The target was a bacterial phosphoesterase.

Target sequence: MKVGILSDSHDHLTNLRKAVEALNDSGVGYAIHAGDFVAPFVANELQKLRCPLMGVFGNNDGERLGLLARFKAFNAEVKVQPAFVEWDGKRFVVVHEGDLVEALAQSGQFAGVIYGHTHAVDIRRTANGCLIINPGEVCGWLTGKATVALLDTDTLQVQLVEL

Starting minibinder sequence: QTRRERLAEYLNINLDTMEMLLDELEAAYAAGDEEKAGIDRSFIRGYIRSFEEFYGRFIAEVGDPDLPEARALRARFERLRARFERIEAAR

The predicted pose of the binder on its target:
Amino acid sequence: MKVGILSDSHDHLTNLRKAVEALNDSGVGYAIHAGDFVAPFVANELQKLRCPLMGVFGNNDGERLGLLARFKAFNAEVKVQPAFVEWDGKRFVVVHEGDLVEALAQSGQFAGVIYGHTHAVDIRRTANGCLIINPGEVCGWLTGKATVALLDTDTLQVQLVEL
Amino acid sequence: QTRRERLAEYLNINLDTMEMLLDELEAAYAAGDEEKAGIDRSFIRGYIRSFEEFYGRFIAEVGDPDLPEARALRARFERLRARFERIEAAR
Repeated sequence: MKVGILSDSHDHLTNLRKAVEALNDSGVGYAIHAGDFVAPFVANELQKLRCPLMGVFGNNDGERLGLLARFKAFNAEVKVQPAFVEWDGKRFVVVHEGDLVEALAQSGQFAGVIYGHTHAVDIRRTANGCLIINPGEVCGWLTGKATVALLDTDTLQVQLVEL
Repeated sequence: QTRRERLAEYLNINLDTMEMLLDELEAAYAAGDEEKAGIDRSFIRGYIRSFEEFYGRFIAEVGDPDLPEARALRARFERLRARFERIEAAR
């Protein structure tokens, strides 16, 4: 199954629209948002996803009630980190901040760790075979490059897509 | 578009949205709609946090908080934050 991974959209609704289009065009069966949605209007674009969405709250998502209210109307969940998901018997953990990423990856409990916050792309594999994925930022405010990642859960290969 | 220009663009979007949410919050209180008021307050608090983070990044980029653009962004934010505090104190 293909999984779309995005993070740190920070009110850039035009880039978020491009991200949703790219994920839909790629035929993803599930989407992960690693936090910092921020805008009350993100649901207008995210609801156009043709797959389920699970996200975690980021450090700038202090309005959890507001995000939960906006996401009620479509097939999405936003959770307090850490959040867990399993595809094809492969367990993944989603966090926002990177402080625990190495510890989680070294634990032997996960096929992969997905995170955000840094706005910097980080796609690698640990010595014990655990995948680490930061898709970069959708917003592009910090780096000037708006990106999402595509994960193949069968092969554990990750493709970066620039928007 | 430069990093300075991108950060400034975000900060202006942040402030515009915060102002809109403050208008919505006042309307919610006037209507007695406590659920909507709670949602608006939640978003406003998020925008305050996000402004502080991105303003800090903007200052680090330009190197001088006393530039006219930096001062104007900060002054608008402080006015909006003060408005929020007044609205909340009146409830």

All structures and changes in binding described here were computed, not measured.

The first variant, Y10F, appeared to compromise predicted binding relative to the starting design, which remained the baseline. Either ring at this position in the binder's first helix lay against target H10, D11 and W141. Elsewhere, binder S50 left target N60 and binder R49 reached target G62, but these changes did not clearly explain the loss.

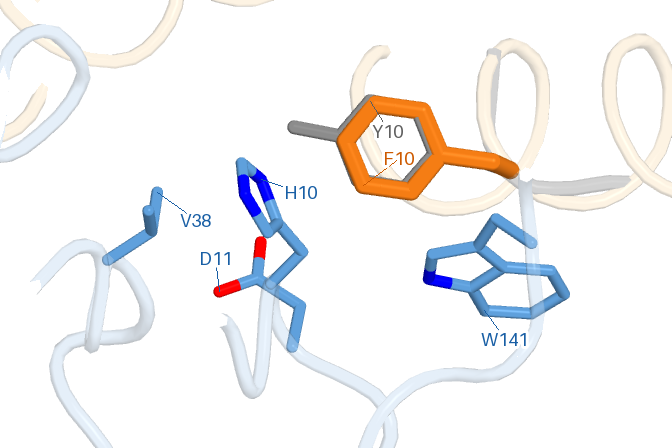
Y10F near target H10, D11 and W141, with the old side chain gray, the new one orange and target residues blue. The close-ups each come from a single predicted structure, whose polar contacts are dashed; only those that persist from model to model count as bonds in the text.

What Y10A/F54V did to modelled binding was reduce it. Alanine kept only the contact with target W141, valine in the second helix lost the phenylalanine's contacts with target H10 and L142, and the binder shifted. Removing two aromatic rings probably cost buried surface, though neither mutation could be blamed alone.

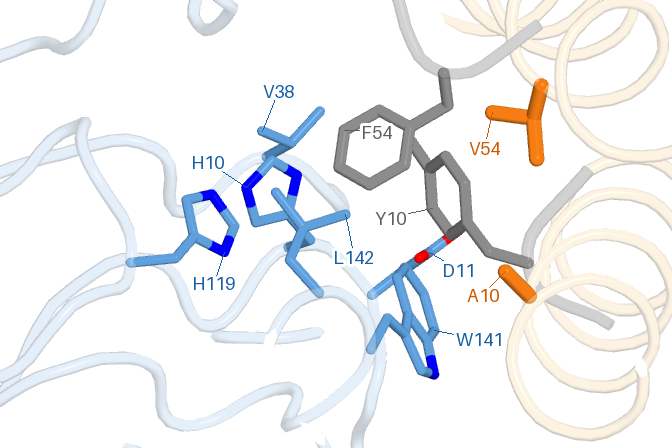
Y10A/F54V near target H10, D11, W141 and L142.

Predicted binding with F43S/E53H worsened sharply. In the baseline's second helix, F43 nestled among target P40, G66, L67 and R70, while E53 hydrogen-bonded to target N60. The variant could not be placed reliably. A small, polar serine may have left that largely nonpolar patch uncovered, although E53H could also have contributed.

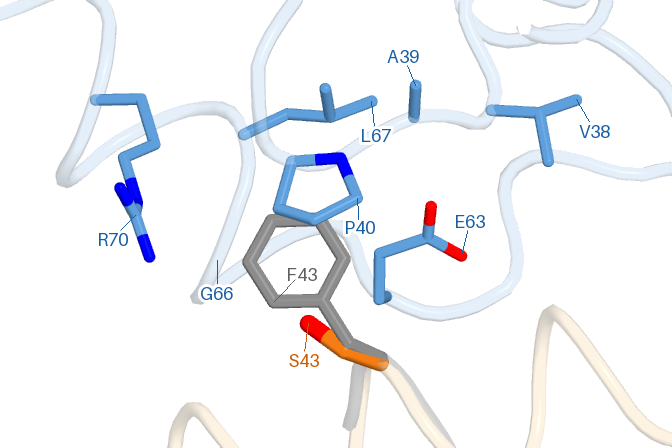
F43S laid onto the baseline's pose, near target P40, G66, L67 and R70.

The N14R variant's predicted affinity rose far above the baseline. Asparagine at this first-helix position had made no lasting contact, whereas arginine lay against target D11 and formed a salt bridge with it. Its length and positive charge plausibly let it engage a carboxylate that asparagine could not. Binder I13 and T17 also gained contacts with D11, while binder R3 and R6 gave up hydrogen bonds to the target backbone at L142 and G140, respectively. N14R was carried forward.

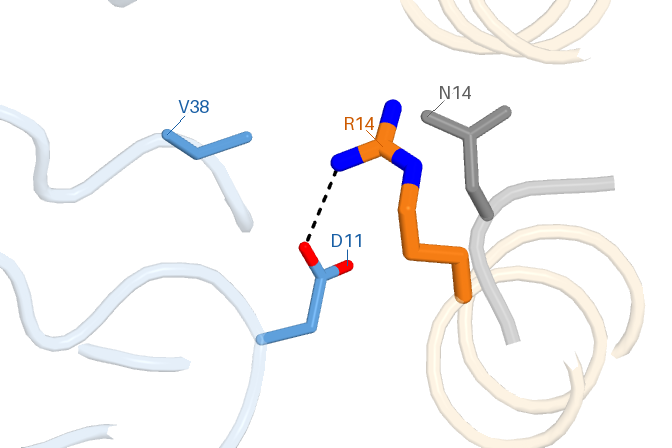
N14R near target D11 and V38.

R3A/R6N likely disfavored complex formation, according to the prediction. Early in the first helix, R3 had only grazed target L142, so alanine had little to lose. Asparagine preserved R6's packing and backbone hydrogen bond with target W141, but no longer reached L142 or G144. Its shorter reach along this target loop was a reasonable explanation, though the mutations were not separated.

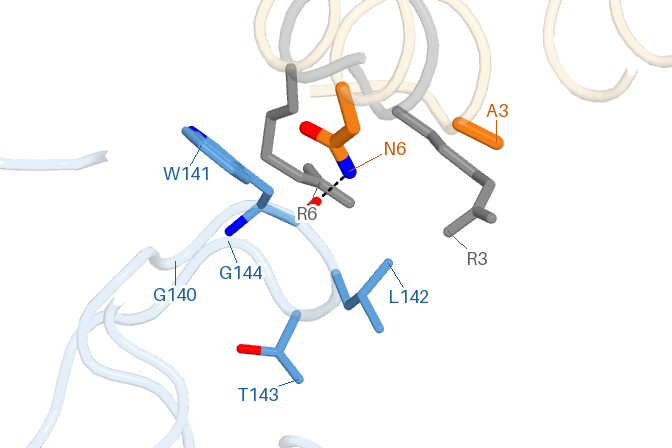
R3A/R6N beside the target loop from G140 to G144.

Once L21R was in the sequence, computed affinity was much lower. This first-helix leucine had rested on target P40 and F41, and no dependable binding pose emerged with arginine. Proline and phenylalanine offer a greasy surface, which probably could not repay the cost of stripping water from a charged group.

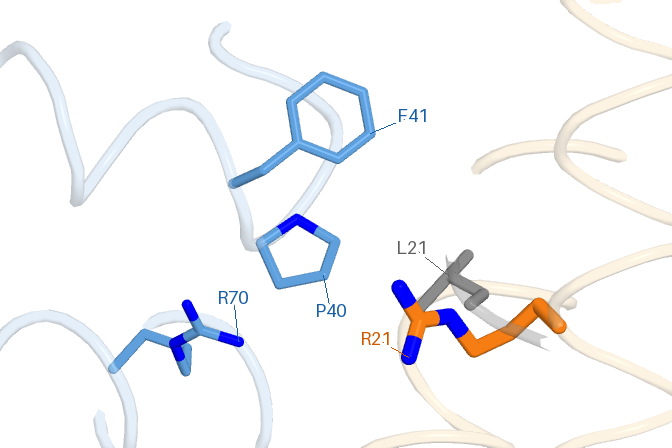
L21R near target P40, F41 and R70.

E24I/F54Y appeared to compromise modelled binding severely. Isoleucine retained binder E24's packing against target F41 but could not make its salt bridge to target R70. Either ring at binder position 54 touched target W141. The lost charge pair was the more obvious suspect, although the hydrogen bond from binder T17 to target D11 also disappeared, and a cost from F54Y could not be excluded.

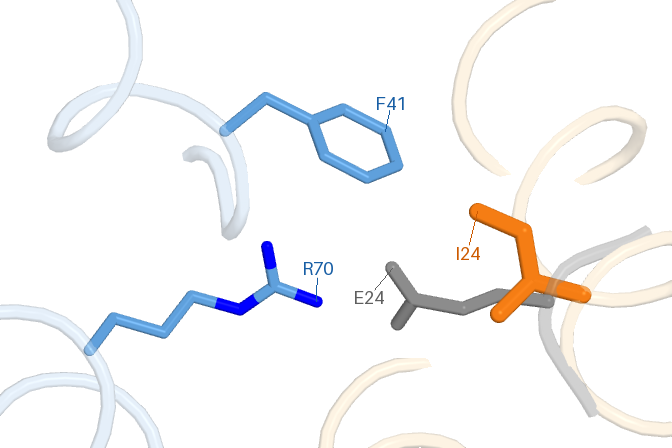
E24I near target F41 and R70.

What T17F did to predicted binding was reduce it greatly. The first-helix threonine had hydrogen-bonded to target D11 and touched F41. Phenylalanine spread across target D11, L13, A39 and F41, but lacked the hydroxyl, and binder R14 and Y47 stopped packing against D11. Broader contact was not better here, perhaps because the ring crowded the carboxylate's polar partners.

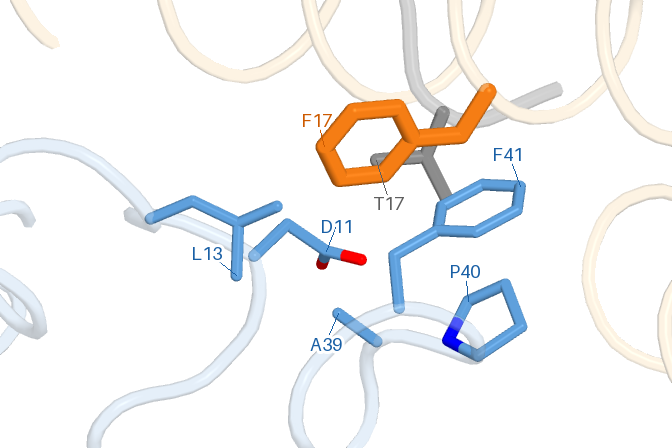
T17F near target D11, L13, A39 and F41.

Computed binding with S42F/F43V worsened greatly. In the second helix, S42 had hydrogen-bonded to target E63, and F43 had covered target P40, E63, G66 and L67. The variant gave no trustworthy arrangement to inspect. Neighbouring helical residues point about 100 degrees apart, so a ring at 42 probably could not replace the one at 43, and it also removed the serine hydroxyl.

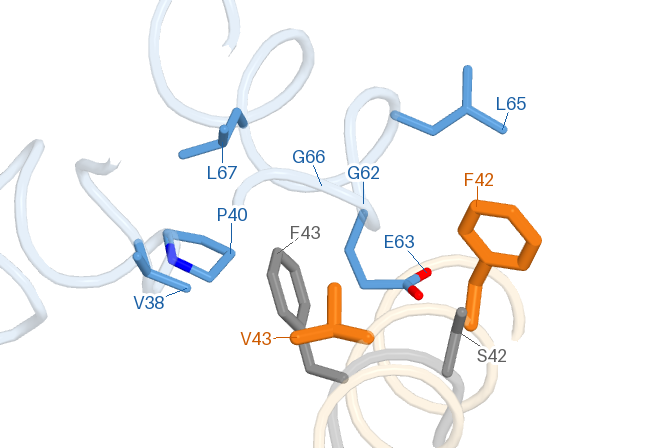
S42F/F43V near target P40, E63, G66 and L67.

The R91Q variant's predicted affinity stayed roughly level with the baseline. Neither side chain at the binder's C-terminal end made a persistent contact with the target, consistent with a position outside the interface. The mutation was not kept.

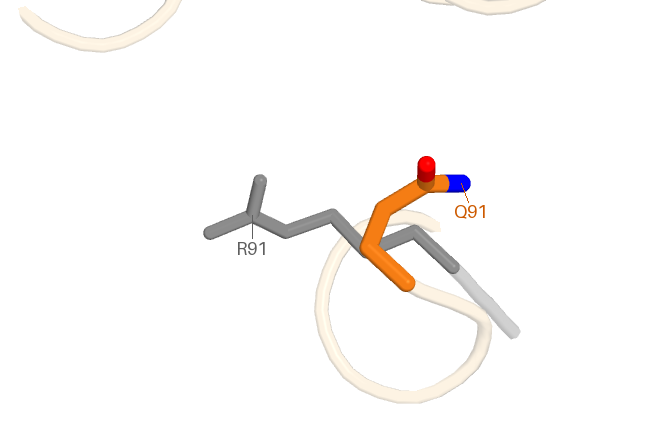
R91Q, with no target residue close enough to be drawn.

I39F likely favored complex formation in the model. The second-helix isoleucine had only brushed target G66 and A69, whereas phenylalanine settled against both and reached L65. Glycine and alanine leave a shallow surface on a helix, which a larger, flat side chain could plausibly cover better. Although binder S42 lost its hydrogen bond to target E63, I39F joined N14R in the baseline.

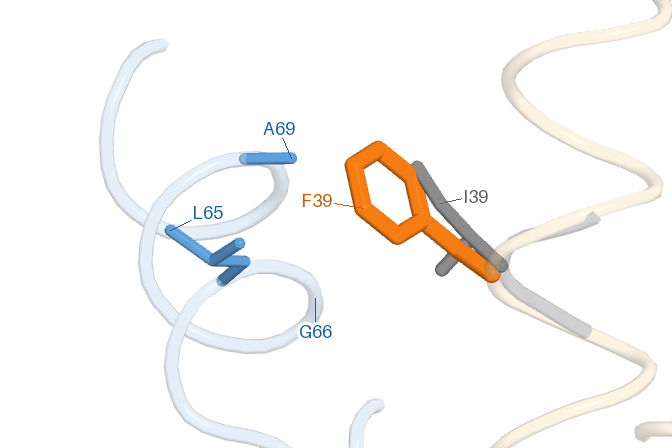
I39F near target L65, G66 and A69.

Once F43K/Y47W was in the sequence, expected affinity was far lower. Binder F43 had occupied the patch around target P40 and L67, and Y47, a helical turn away, had hydrogen-bonded to target D11. No convincing pose was found. Lysine would have brought charge to a nonpolar surface, while tryptophan added bulk and removed the hydroxyl, so either could have been responsible.

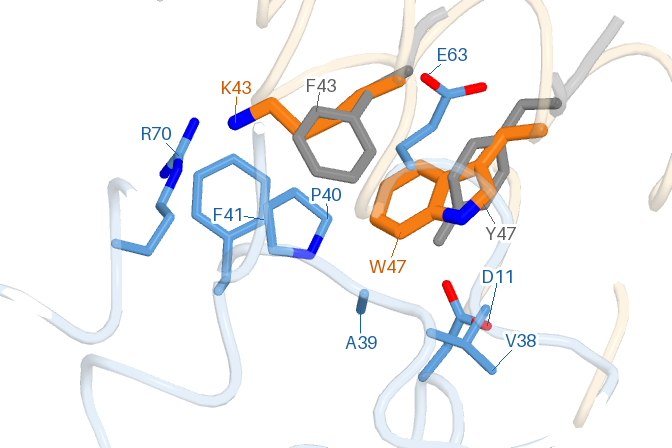
F43K/Y47W laid onto the baseline's pose, near target D11, P40 and E63.

R14S/F39E appeared to weaken predicted binding drastically. Serine lost the salt bridge to target D11, and glutamate still touched target G66 and A69 but not L65. The binder shifted, and its I13 and T17 also lost their hold on D11. The result fitted the earlier gains from arginine and phenylalanine, without showing which loss mattered more.

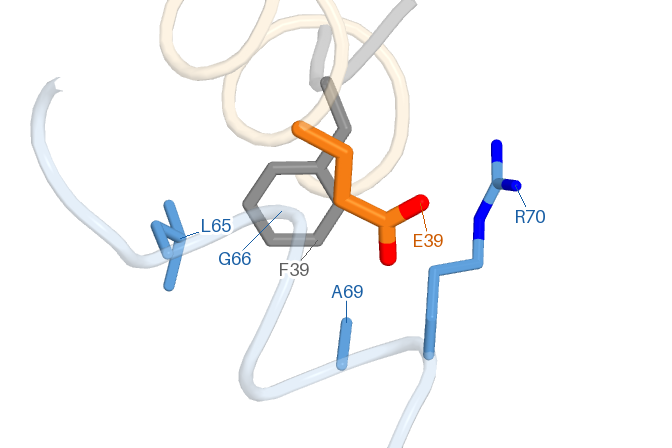
F39E near target L65, G66, A69 and R70.

What Y10F/I13V did to modelled binding was improve it. In the first helix, phenylalanine gave up the tyrosine's hydrogen bond and packing with target H10 but stayed against W141. Valine kept the isoleucine's contact with target D11 and exchanged H12 for W141. Because Y10F alone had fared worse in the starting design, the gain may have come from valine, from the pairing, or from the setting created by N14R and I39F. The contacts did not settle this. Both mutations entered the baseline.

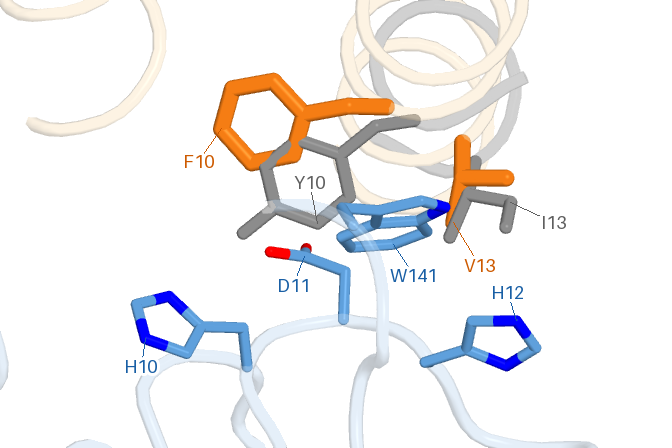
Y10F/I13V near target H10, D11, H12 and W141.

Predicted binding with E24R worsened steeply. The first-helix glutamate had paired with target R70 and leaned on F41, and with arginine the binder's placement became uncertain. Reversing the charge probably turned attraction into repulsion. Together with E24I/F54Y, this suggested that the negative charge itself mattered.

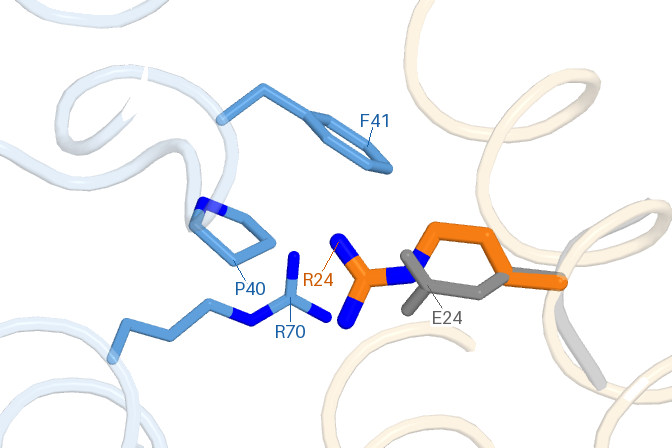
E24R laid onto the baseline's pose, near target P40, F41 and R70.

The R6L variant's computed affinity stayed about level with the baseline. Leucine kept the packing against target W141, while losing arginine's hydrogen bond to that residue's backbone and its contact with G144. Nonpolar contact with the tryptophan may therefore have been enough, which would also fit the poorer showing of the short, polar asparagine in R3A/R6N. R6L was not adopted.

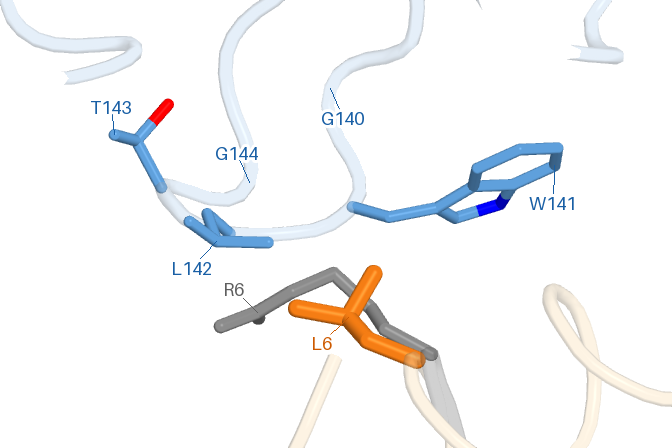
R6L beside target W141 and the surrounding loop from G140 to G144.

The best design carried Y10F/I13V/N14R/I39F. It was predicted to bind far better than the starting design, with a confidently modelled interface.

Final sequence: QTRRERLAEFLNVRLDTMEMLLDELEAAYAAGDEEKAGFDRSFIRGYIRSFEEFYGRFIAEVGDPDLPEARALRARFERLRARFERIEAAR

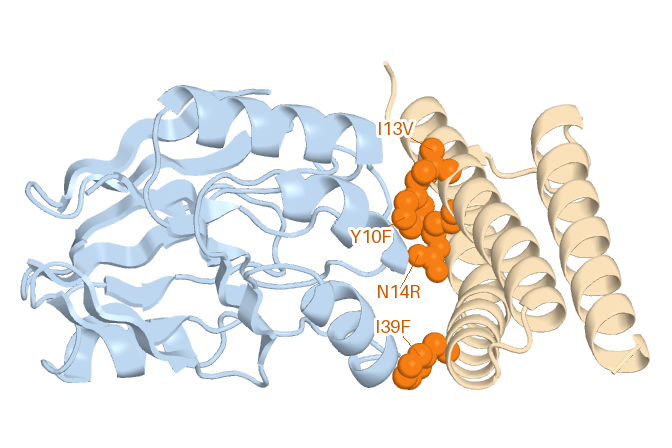
The whole final complex, with the target pale blue, the binder pale orange and the side chains that differ from the start as orange spheres.

Overall, the predictions favored a binder that gave target D11 and R70 complementary partners. Around D11, that meant a long, positive side chain at binder position 14, the clearest single gain, supported by hydroxyls at 17 and 47. Opposite R70, it meant an acidic residue at 24, with binder D40 also forming a salt bridge in the final model.

The target's nonpolar surfaces favored hydrophobic cover: binder F39 over target L65, G66 and A69, binder F43 between target P40 and L67, and binder M20 and L21 against target F41. Target W141 was served by binder F10 and V13, together with either arginine or leucine at 6.

The predictions disfavored positive charge at binder positions 21 and 24 and a bulky ring at 17. Variants that removed R14 or replaced F43 with a smaller or charged residue also fared much worse, though each carried a second mutation.